Point mutations in a minibinder designed against a Bacillota peptidase-domain protein

A strand valine was the most distinctive residue of the target site, offering a partner both a nonpolar side chain and a backbone open to hydrogen bonding. The target was a peptidase S24/S26A/S26B/S26C domain-containing protein from Bacillota, and the starting design was a 72-residue minibinder that faced it with two helices. All structures and outcomes were computed, and none was confirmed by experiment.

Target sequence: MESKILTIEEVLREKGVYVGVTTTDSMQPLLLGGRDTIVVRPKTEPLKPLDVALYRRGDKYILHRVISVLDDGYLIRGDNCYYEEIVDEKDVIGILTEFYHKDKRFFCTDKKYLRYAKKRVKRYKFRYFWHRVKNKLISHKNN

Starting design: GSSGESDEEALARLRALYERYQQAKEELYAQVLVAGEAGDAAGVEALTQRLVAENQAYLRQQRLIKEQQQQQ

Modelled complex:
Amino acid sequence: MESKILTIEEVLREKGVYVGVTTTDSMQPLLLGGRDTIVVRPKTEPLKPLDVALYRRGDKYILHRVISVLDDGYLIRGDNCYYEEIVDEKDVIGILTEFYHKDKRFFCTDKKYLRYAKKRVKRYKFRYFWHRVKNKLISHKNN
Amino acid sequence: GSSGESDEEALARLRALYERYQQAKEELYAQVLVAGEAGDAAGVEALTQRLVAENQAYLRQQRLIKEQQQQQ
Repeated sequence: MESKILTIEEVLREKGVYVGVTTTDSMQPLLLGGRDTIVVRPKTEPLKPLDVALYRRGDKYILHRVISVLDDGYLIRGDNCYYEEIVDEKDVIGILTEFYHKDKRFFCTDKKYLRYAKKRVKRYKFRYFWHRVKNKLISHKNN
Repeated sequence: GSSGESDEEALARLRALYERYQQAKEELYAQVLVAGEAGDAAGVEALTQRLVAENQAYLRQQRLIKEQQQQQ
């Protein structure tokens, strides 16, 4: 009987929970890639704004925040990203329920966490504006 | 440039660490499945926290190996 390496989606479907770490910094400052442990569980109901979705993007799995709910999907953005993405409901396979900073456990229902999440969404326009300013300065220097 | 042998040793240690971590996770996930099929919600939660502990131990040991590499 041979051991099988399961994808994240297969782990969620077969085991009902995925424990791992993100590989990128797209959810900074909440999650540092390669450092912070995450717990993802299967989606049992439609997601709401501020939820963090695990979803398919081609042959990869992405962990980003729901900004708003659409008819058949979601507008999604990473906490450290300057772009938004429309994701079909069928491609969302899980939801972040817990994460760890070092030894400290946080639930995605904690008041302090939700306060962070609301501020991160609210402050996006400021982050985006400053990002554009920085890019113009770099572009001018290179030209 | 004589640090290449130290870098190869660190890479081998990181690879071995990763393989042990993956095997430990596979064993725990097998137990999660059994507990879930039995309707043992408390068992699933306890096993999930053991998975977290394994992941945390992996990350700590990975950092220690990388810190030792920087000293060389």

In the starting model, that valine, target V19, lay against binder L51 and V52 and formed a backbone hydrogen bond with binder Y29. Binder Y29 and V32 covered target K15, binder N55 and Q56 hydrogen-bonded to target T37, and binder E45 formed salt bridges with target R41 and R105. Each variant introduced one binder mutation into the working design, meaning the best design up to that point, and was compared with it.

The E26I variant was predicted to bind the target about as well as the starting design. On helix 1, binder E26 had hydrogen-bonded to target S3, which the isoleucine only grazed. That bond apparently contributed little, and the mutation was not kept.

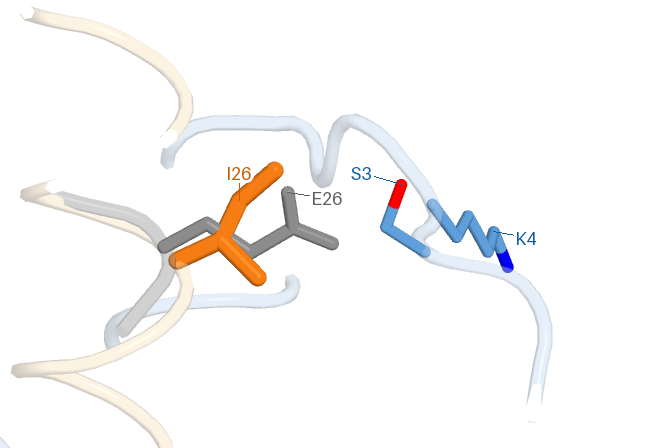
E26I beside target S3 and K4, with the old side chain in gray, the new one in orange and target residues in blue. These views use one predicted model apiece and draw its polar contacts as dashes; the discussion ignores those that don't recur across predictions.

Against the target, L51W made for a far worse predicted binder. Binder L51, on helix 2, had rested on target V19, whereas the tryptophan variant could not be placed reliably. The indole ring may have been too large for the space, and leucine was retained.

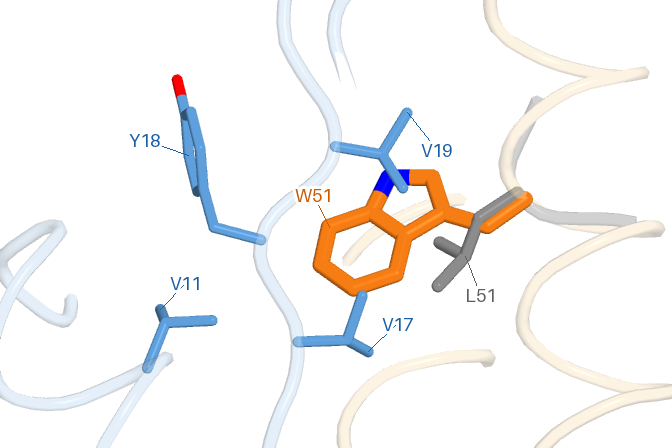
L51W with target V11, V17, Y18 and V19.

With E26D, the modelled complex seemed about as tightly bound as before. Aspartate preserved the negative charge on a shorter side chain, but lost the hydrogen bond to target S3 and found no lasting replacement. This again suggested a dispensable bond, and E26 stayed.

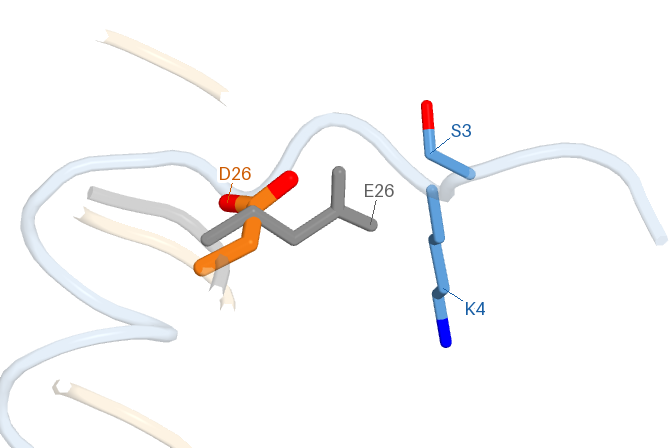
E26D with target S3 and K4.

N55H was predicted to impair binding severely. On helix 2, binder N55 had both leaned on target T37 and hydrogen-bonded to it. Histidine lay against target V19, G20 and T37 without that bond. Its rigid ring may have fitted poorly so close to the target's strands, and the variant was dropped.

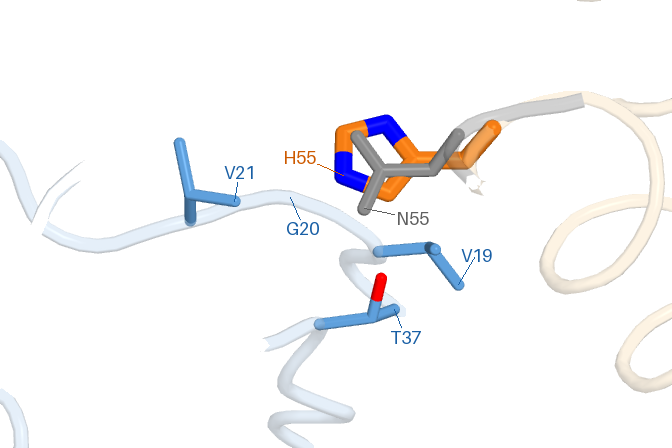
N55H with target V19, G20, V21 and T37.

With Q56I applied, predicted binding was enhanced. Binder Q56, on helix 2, had hydrogen-bonded to target T37 and the backbone of K102, while isoleucine instead nestled against target Y100, K102 and D103. Nearby, binder N55 gained contact with target G20 and binder L59 with target G34, and binder R63 formed a hydrogen bond to the G34 backbone. A branched hydrocarbon plausibly suited the tyrosine ring and the aliphatic part of the lysine, and it would cost less to remove from water than an amide. This variant became the working design.

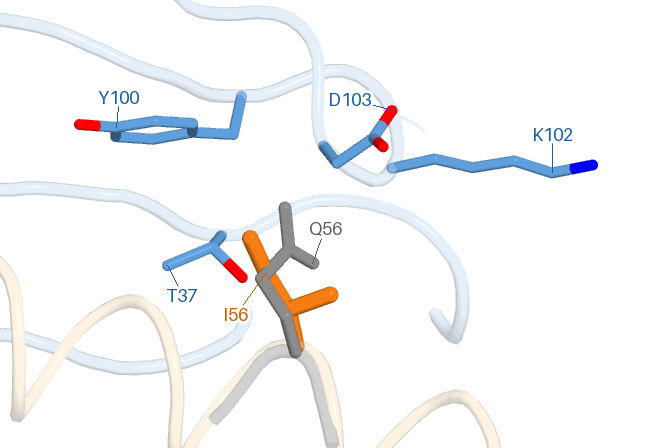
Q56I with target T37, Y100, K102 and D103.

The V32A variant was computed to bind the target far worse. Binder V32, on helix 1, had pressed against target K15, but alanine did not consistently reach the target. The missing methyl groups probably left the lysine's hydrocarbon stem less covered, and valine was retained.

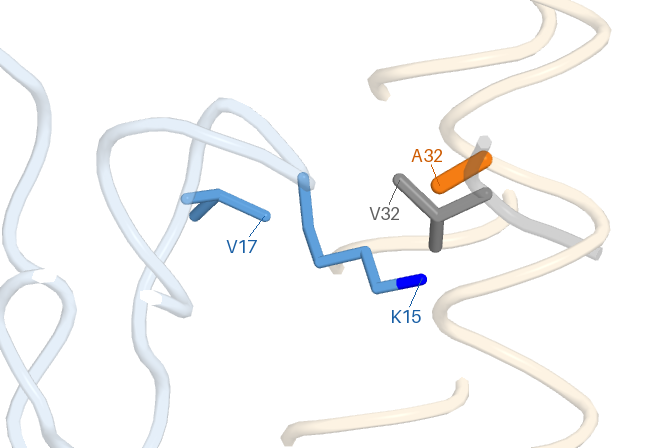
V32A with target K15 and V17.

K25I made for a binder of essentially unchanged predicted strength. Binder K25, on helix 1, had only brushed target V19, and isoleucine made no persistent contact. The model also lost the contacts of binder V32 with target K15 and of binder I56 with target K102 and D103. The contacts did not explain why these losses were tolerated, and the mutation was not adopted.

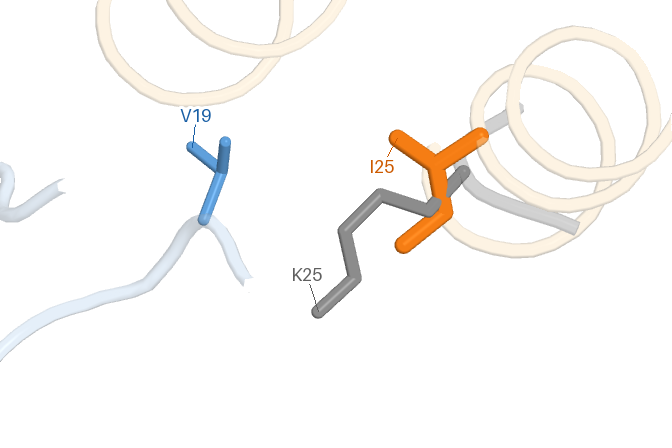
K25I with target V19.

With L33G, the complex seemed just as tightly bound in the prediction. Binder L33, on helix 1, had skimmed target E14 and K15, and glycine remained in faint contact with K15 alone. The leucine appeared to be peripheral to the interface, and the working design stayed as it was.

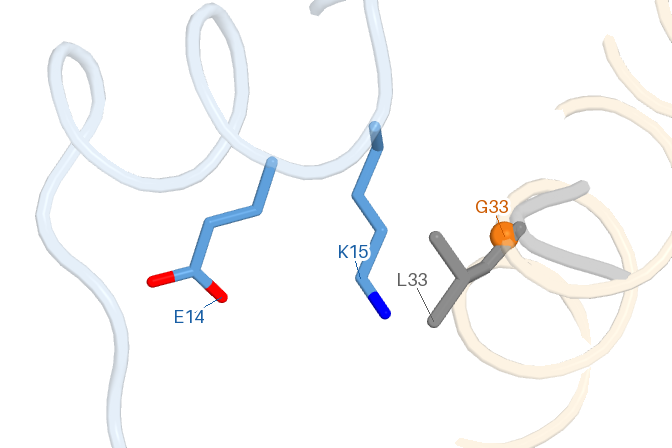
L33G with target E14 and K15.

I56Y was expected to weaken binding greatly. Tyrosine kept isoleucine's contacts with target K102 and D103 but lost the one with Y100. Although binder V52 gained contact with target T37 and binder N55 with target V21, the hydrogen bonds from binder N55 to target T37 and from binder R63 to the target G34 backbone disappeared. The large ring may have shifted helix 2 on the target, and I56 was kept.

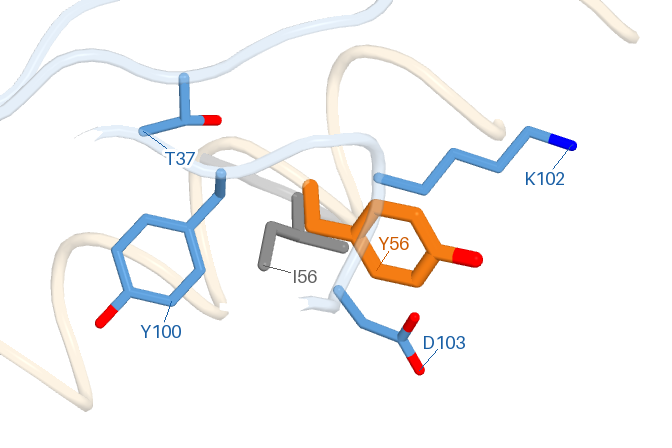
I56Y with target T37, Y100, K102 and D103.

With E26H applied, modelled binding was maintained. In the working design, binder E26 lay only loosely against target S3 and K4. Histidine restored a hydrogen bond to S3, and binder K25 gained one to the backbone of target V19. These bonds brought no evident net benefit, perhaps because water competes well for such partners, and the mutation was set aside.

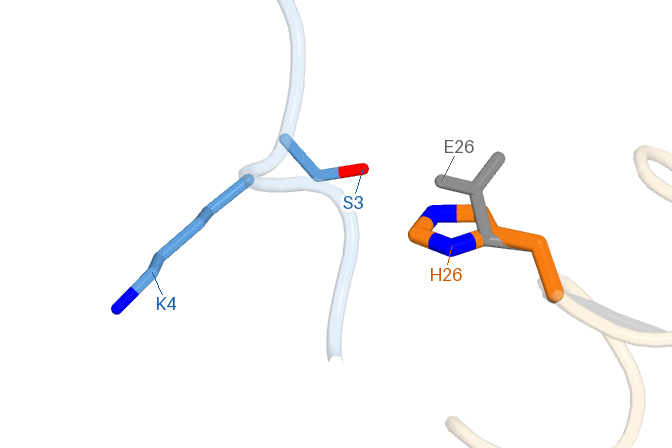
E26H with target S3 and K4.

The T48S variant was predicted to bind the target worse. On helix 2, binder T48 had made light contact with target V17, V19, V39 and R41. Serine no longer reached V39, although binder K25 again bonded to the target V19 backbone. The threonine methyl group probably helped fill the space among the valines, even though its contacts were slight. T48 was retained.

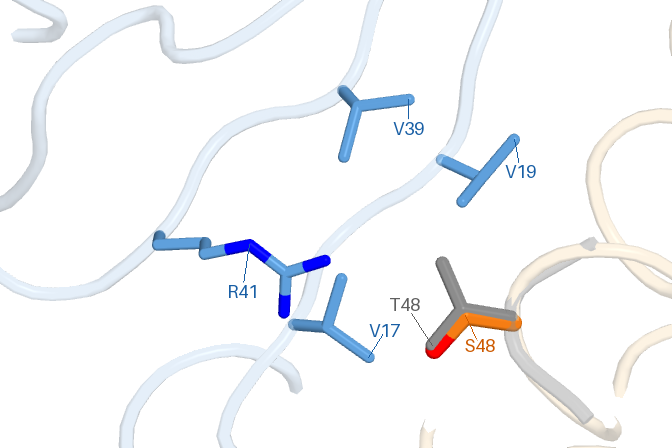
T48S with target V17, V19, V39 and R41.

Against the target, N55T made for a better predicted binder. Binder N55 had been hydrogen-bonded to target T37 and the backbone of G20, and threonine stayed snug against both residues without either bond. Elsewhere, binder K25 bonded to the target V19 backbone, and binder R63 came near the similarly charged target K102. A compact, branched side chain may have fitted the shallow surface at the glycine better, which would also suggest that histidine had suffered more from its bulk than from a lost bond. N55T joined Q56I in the working design.

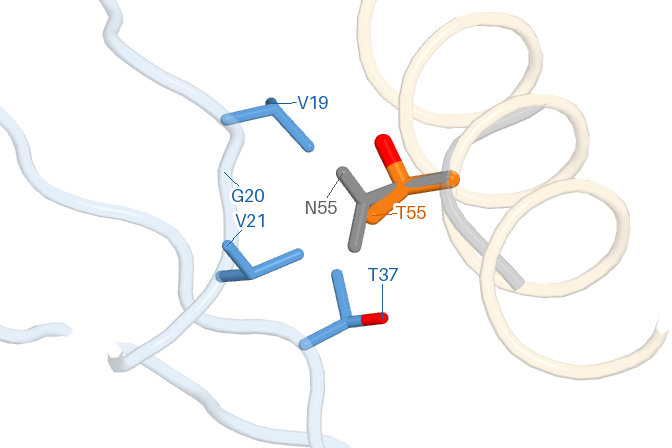
N55T with target V19, G20, V21 and T37.

With E26A, the computed complex seemed about as tightly bound. Alanine gave up the glancing contacts of binder E26 with target S3 and K4 and formed no stable new ones. This agreed with the tolerance already seen at the position, and the mutation was not carried forward.

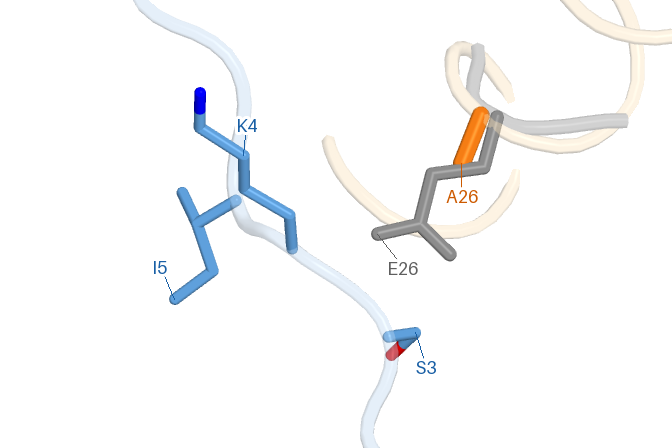
E26A with target S3, K4 and I5.

L33G, now made in the design carrying N55T + Q56I, was predicted to make no real difference to binding. As before, marginal contact with target E14 and K15 shrank to marginal contact with K15. The change on helix 2 had evidently not made binder L33 more important, and the working design was unaltered.

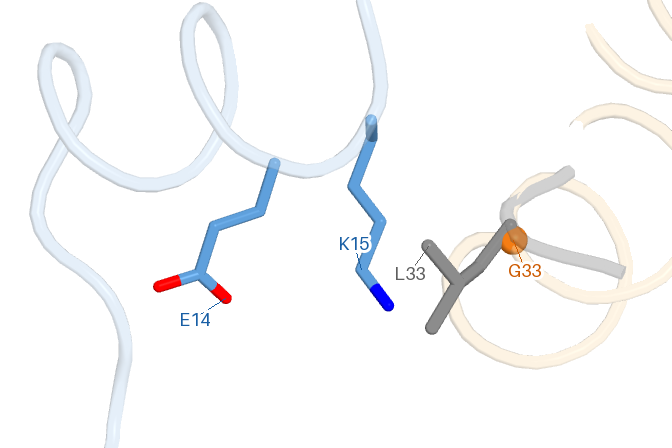
L33G beside target E14 and K15.

With A41P applied, predicted binding held steady. Neither alanine nor proline engaged the target consistently from this helix 2 position. Proline often disrupts helices but is better tolerated near their beginnings, which may have applied here. The mutation was not kept.

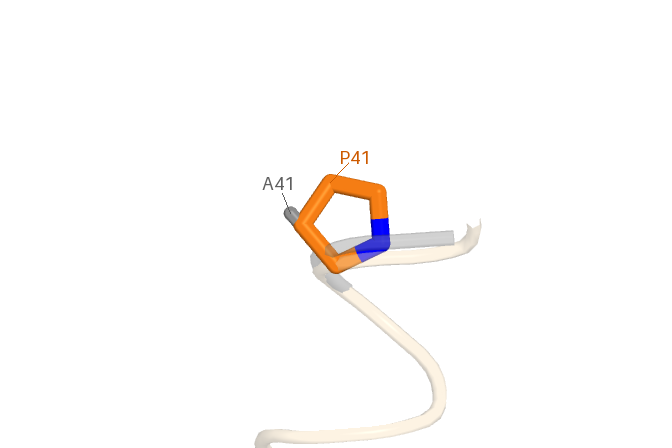
A41P, with no target residue close enough to be drawn.

The A30D variant was modelled as binding the target about the same. Binder A30, on helix 1, had lacked a regular partner on the target, whereas aspartate formed salt bridges with target K4 and K15. The cost of desolvating the charges and restraining flexible lysines may have offset the attraction, and A30 stayed.

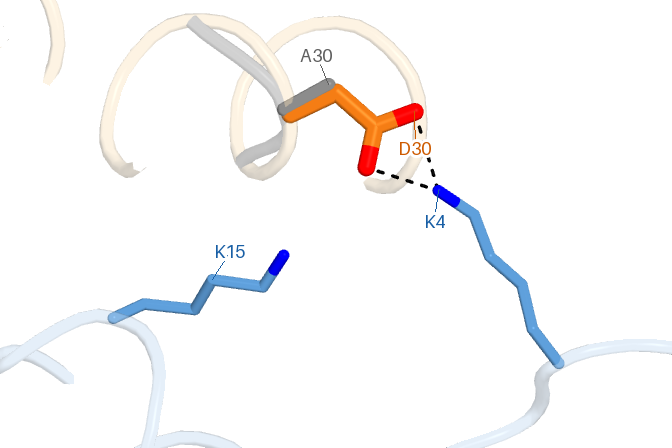
A30D with target K4 and K15.

L33A made for a binder with much the same expected affinity. Like glycine, alanine lost leucine's slight contact with target E14 and remained just within reach of K15. Side-chain size seemed to matter little here, and the mutation was not adopted.

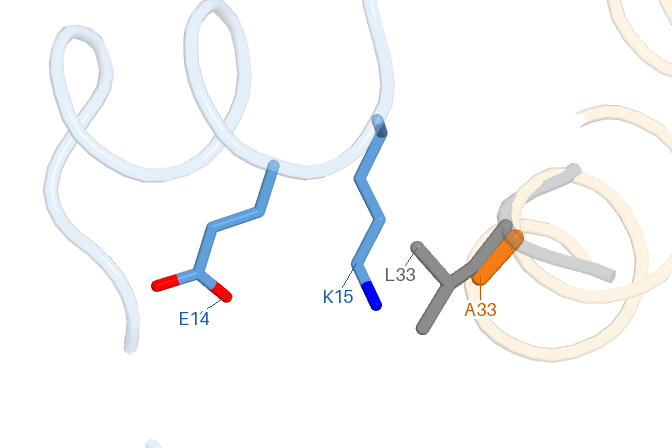
L33A with target E14 and K15.

With T55Y, the predicted complex seemed far more loosely bound. Binder T55 had sat against target G20 and T37, but the tyrosine variant yielded no trustworthy arrangement from which to read new contacts. Together with the histidine result, this suggested that the position had too little room for an aromatic ring. T55 was retained.

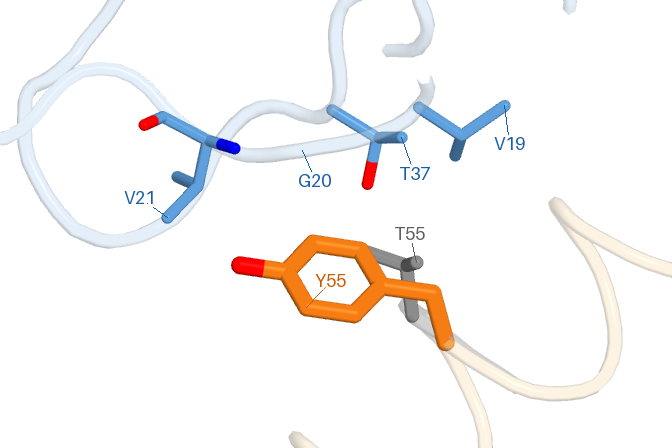
T55Y with target V19, G20, V21 and T37.

The best design overall carried N55T + Q56I. It was predicted to bind far better than the starting design, and its interface was modelled with confidence.

Final design: GSSGESDEEALARLRALYERYQQAKEELYAQVLVAGEAGDAAGVEALTQRLVAETIAYLRQQRLIKEQQQQQ

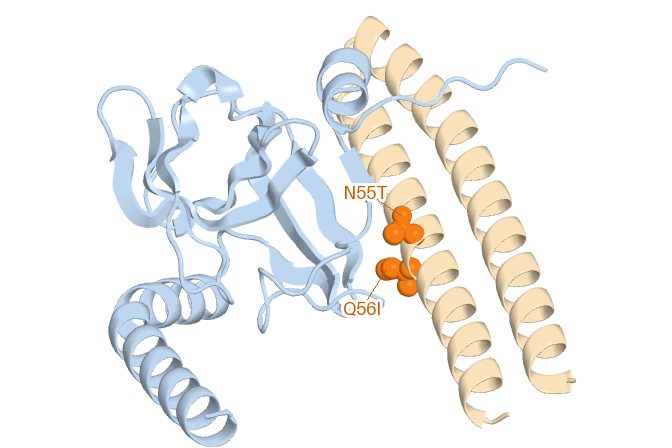
The final complex, with the target in pale blue, the binder in pale orange and the side chains changed by N55T + Q56I as orange spheres.

Overall, the predictions favored closely fitting, largely nonpolar contact between binder helix 2 and the target's strands. The preferred binder residues were threonine at 48 among target V17, V19 and V39, leucine at 51 against target V19, compact threonine at 55 against target G20 and T37, and isoleucine at 56 against target Y100, K102 and D103. On helix 1, they favored valine at 32 over target K15. Binder Y29, V52 and L59 added further packing in the final model, and binder K25, E45, Q49 and R63 added polar contacts, but of these only K25 was mutated, and it appeared replaceable.

Binder positions 26, 30, 33 and 41 tolerated every mutation tried, and added hydrogen bonds or salt bridges at the rim gave no predicted gain. The changes to avoid, according to the predictions, were aromatic rings at binder positions 51, 55 and 56 and the trimming of V32 or T48. At those positions, the models favored small to medium branched side chains that appeared to fill the available space, even at the expense of hydrogen bonds.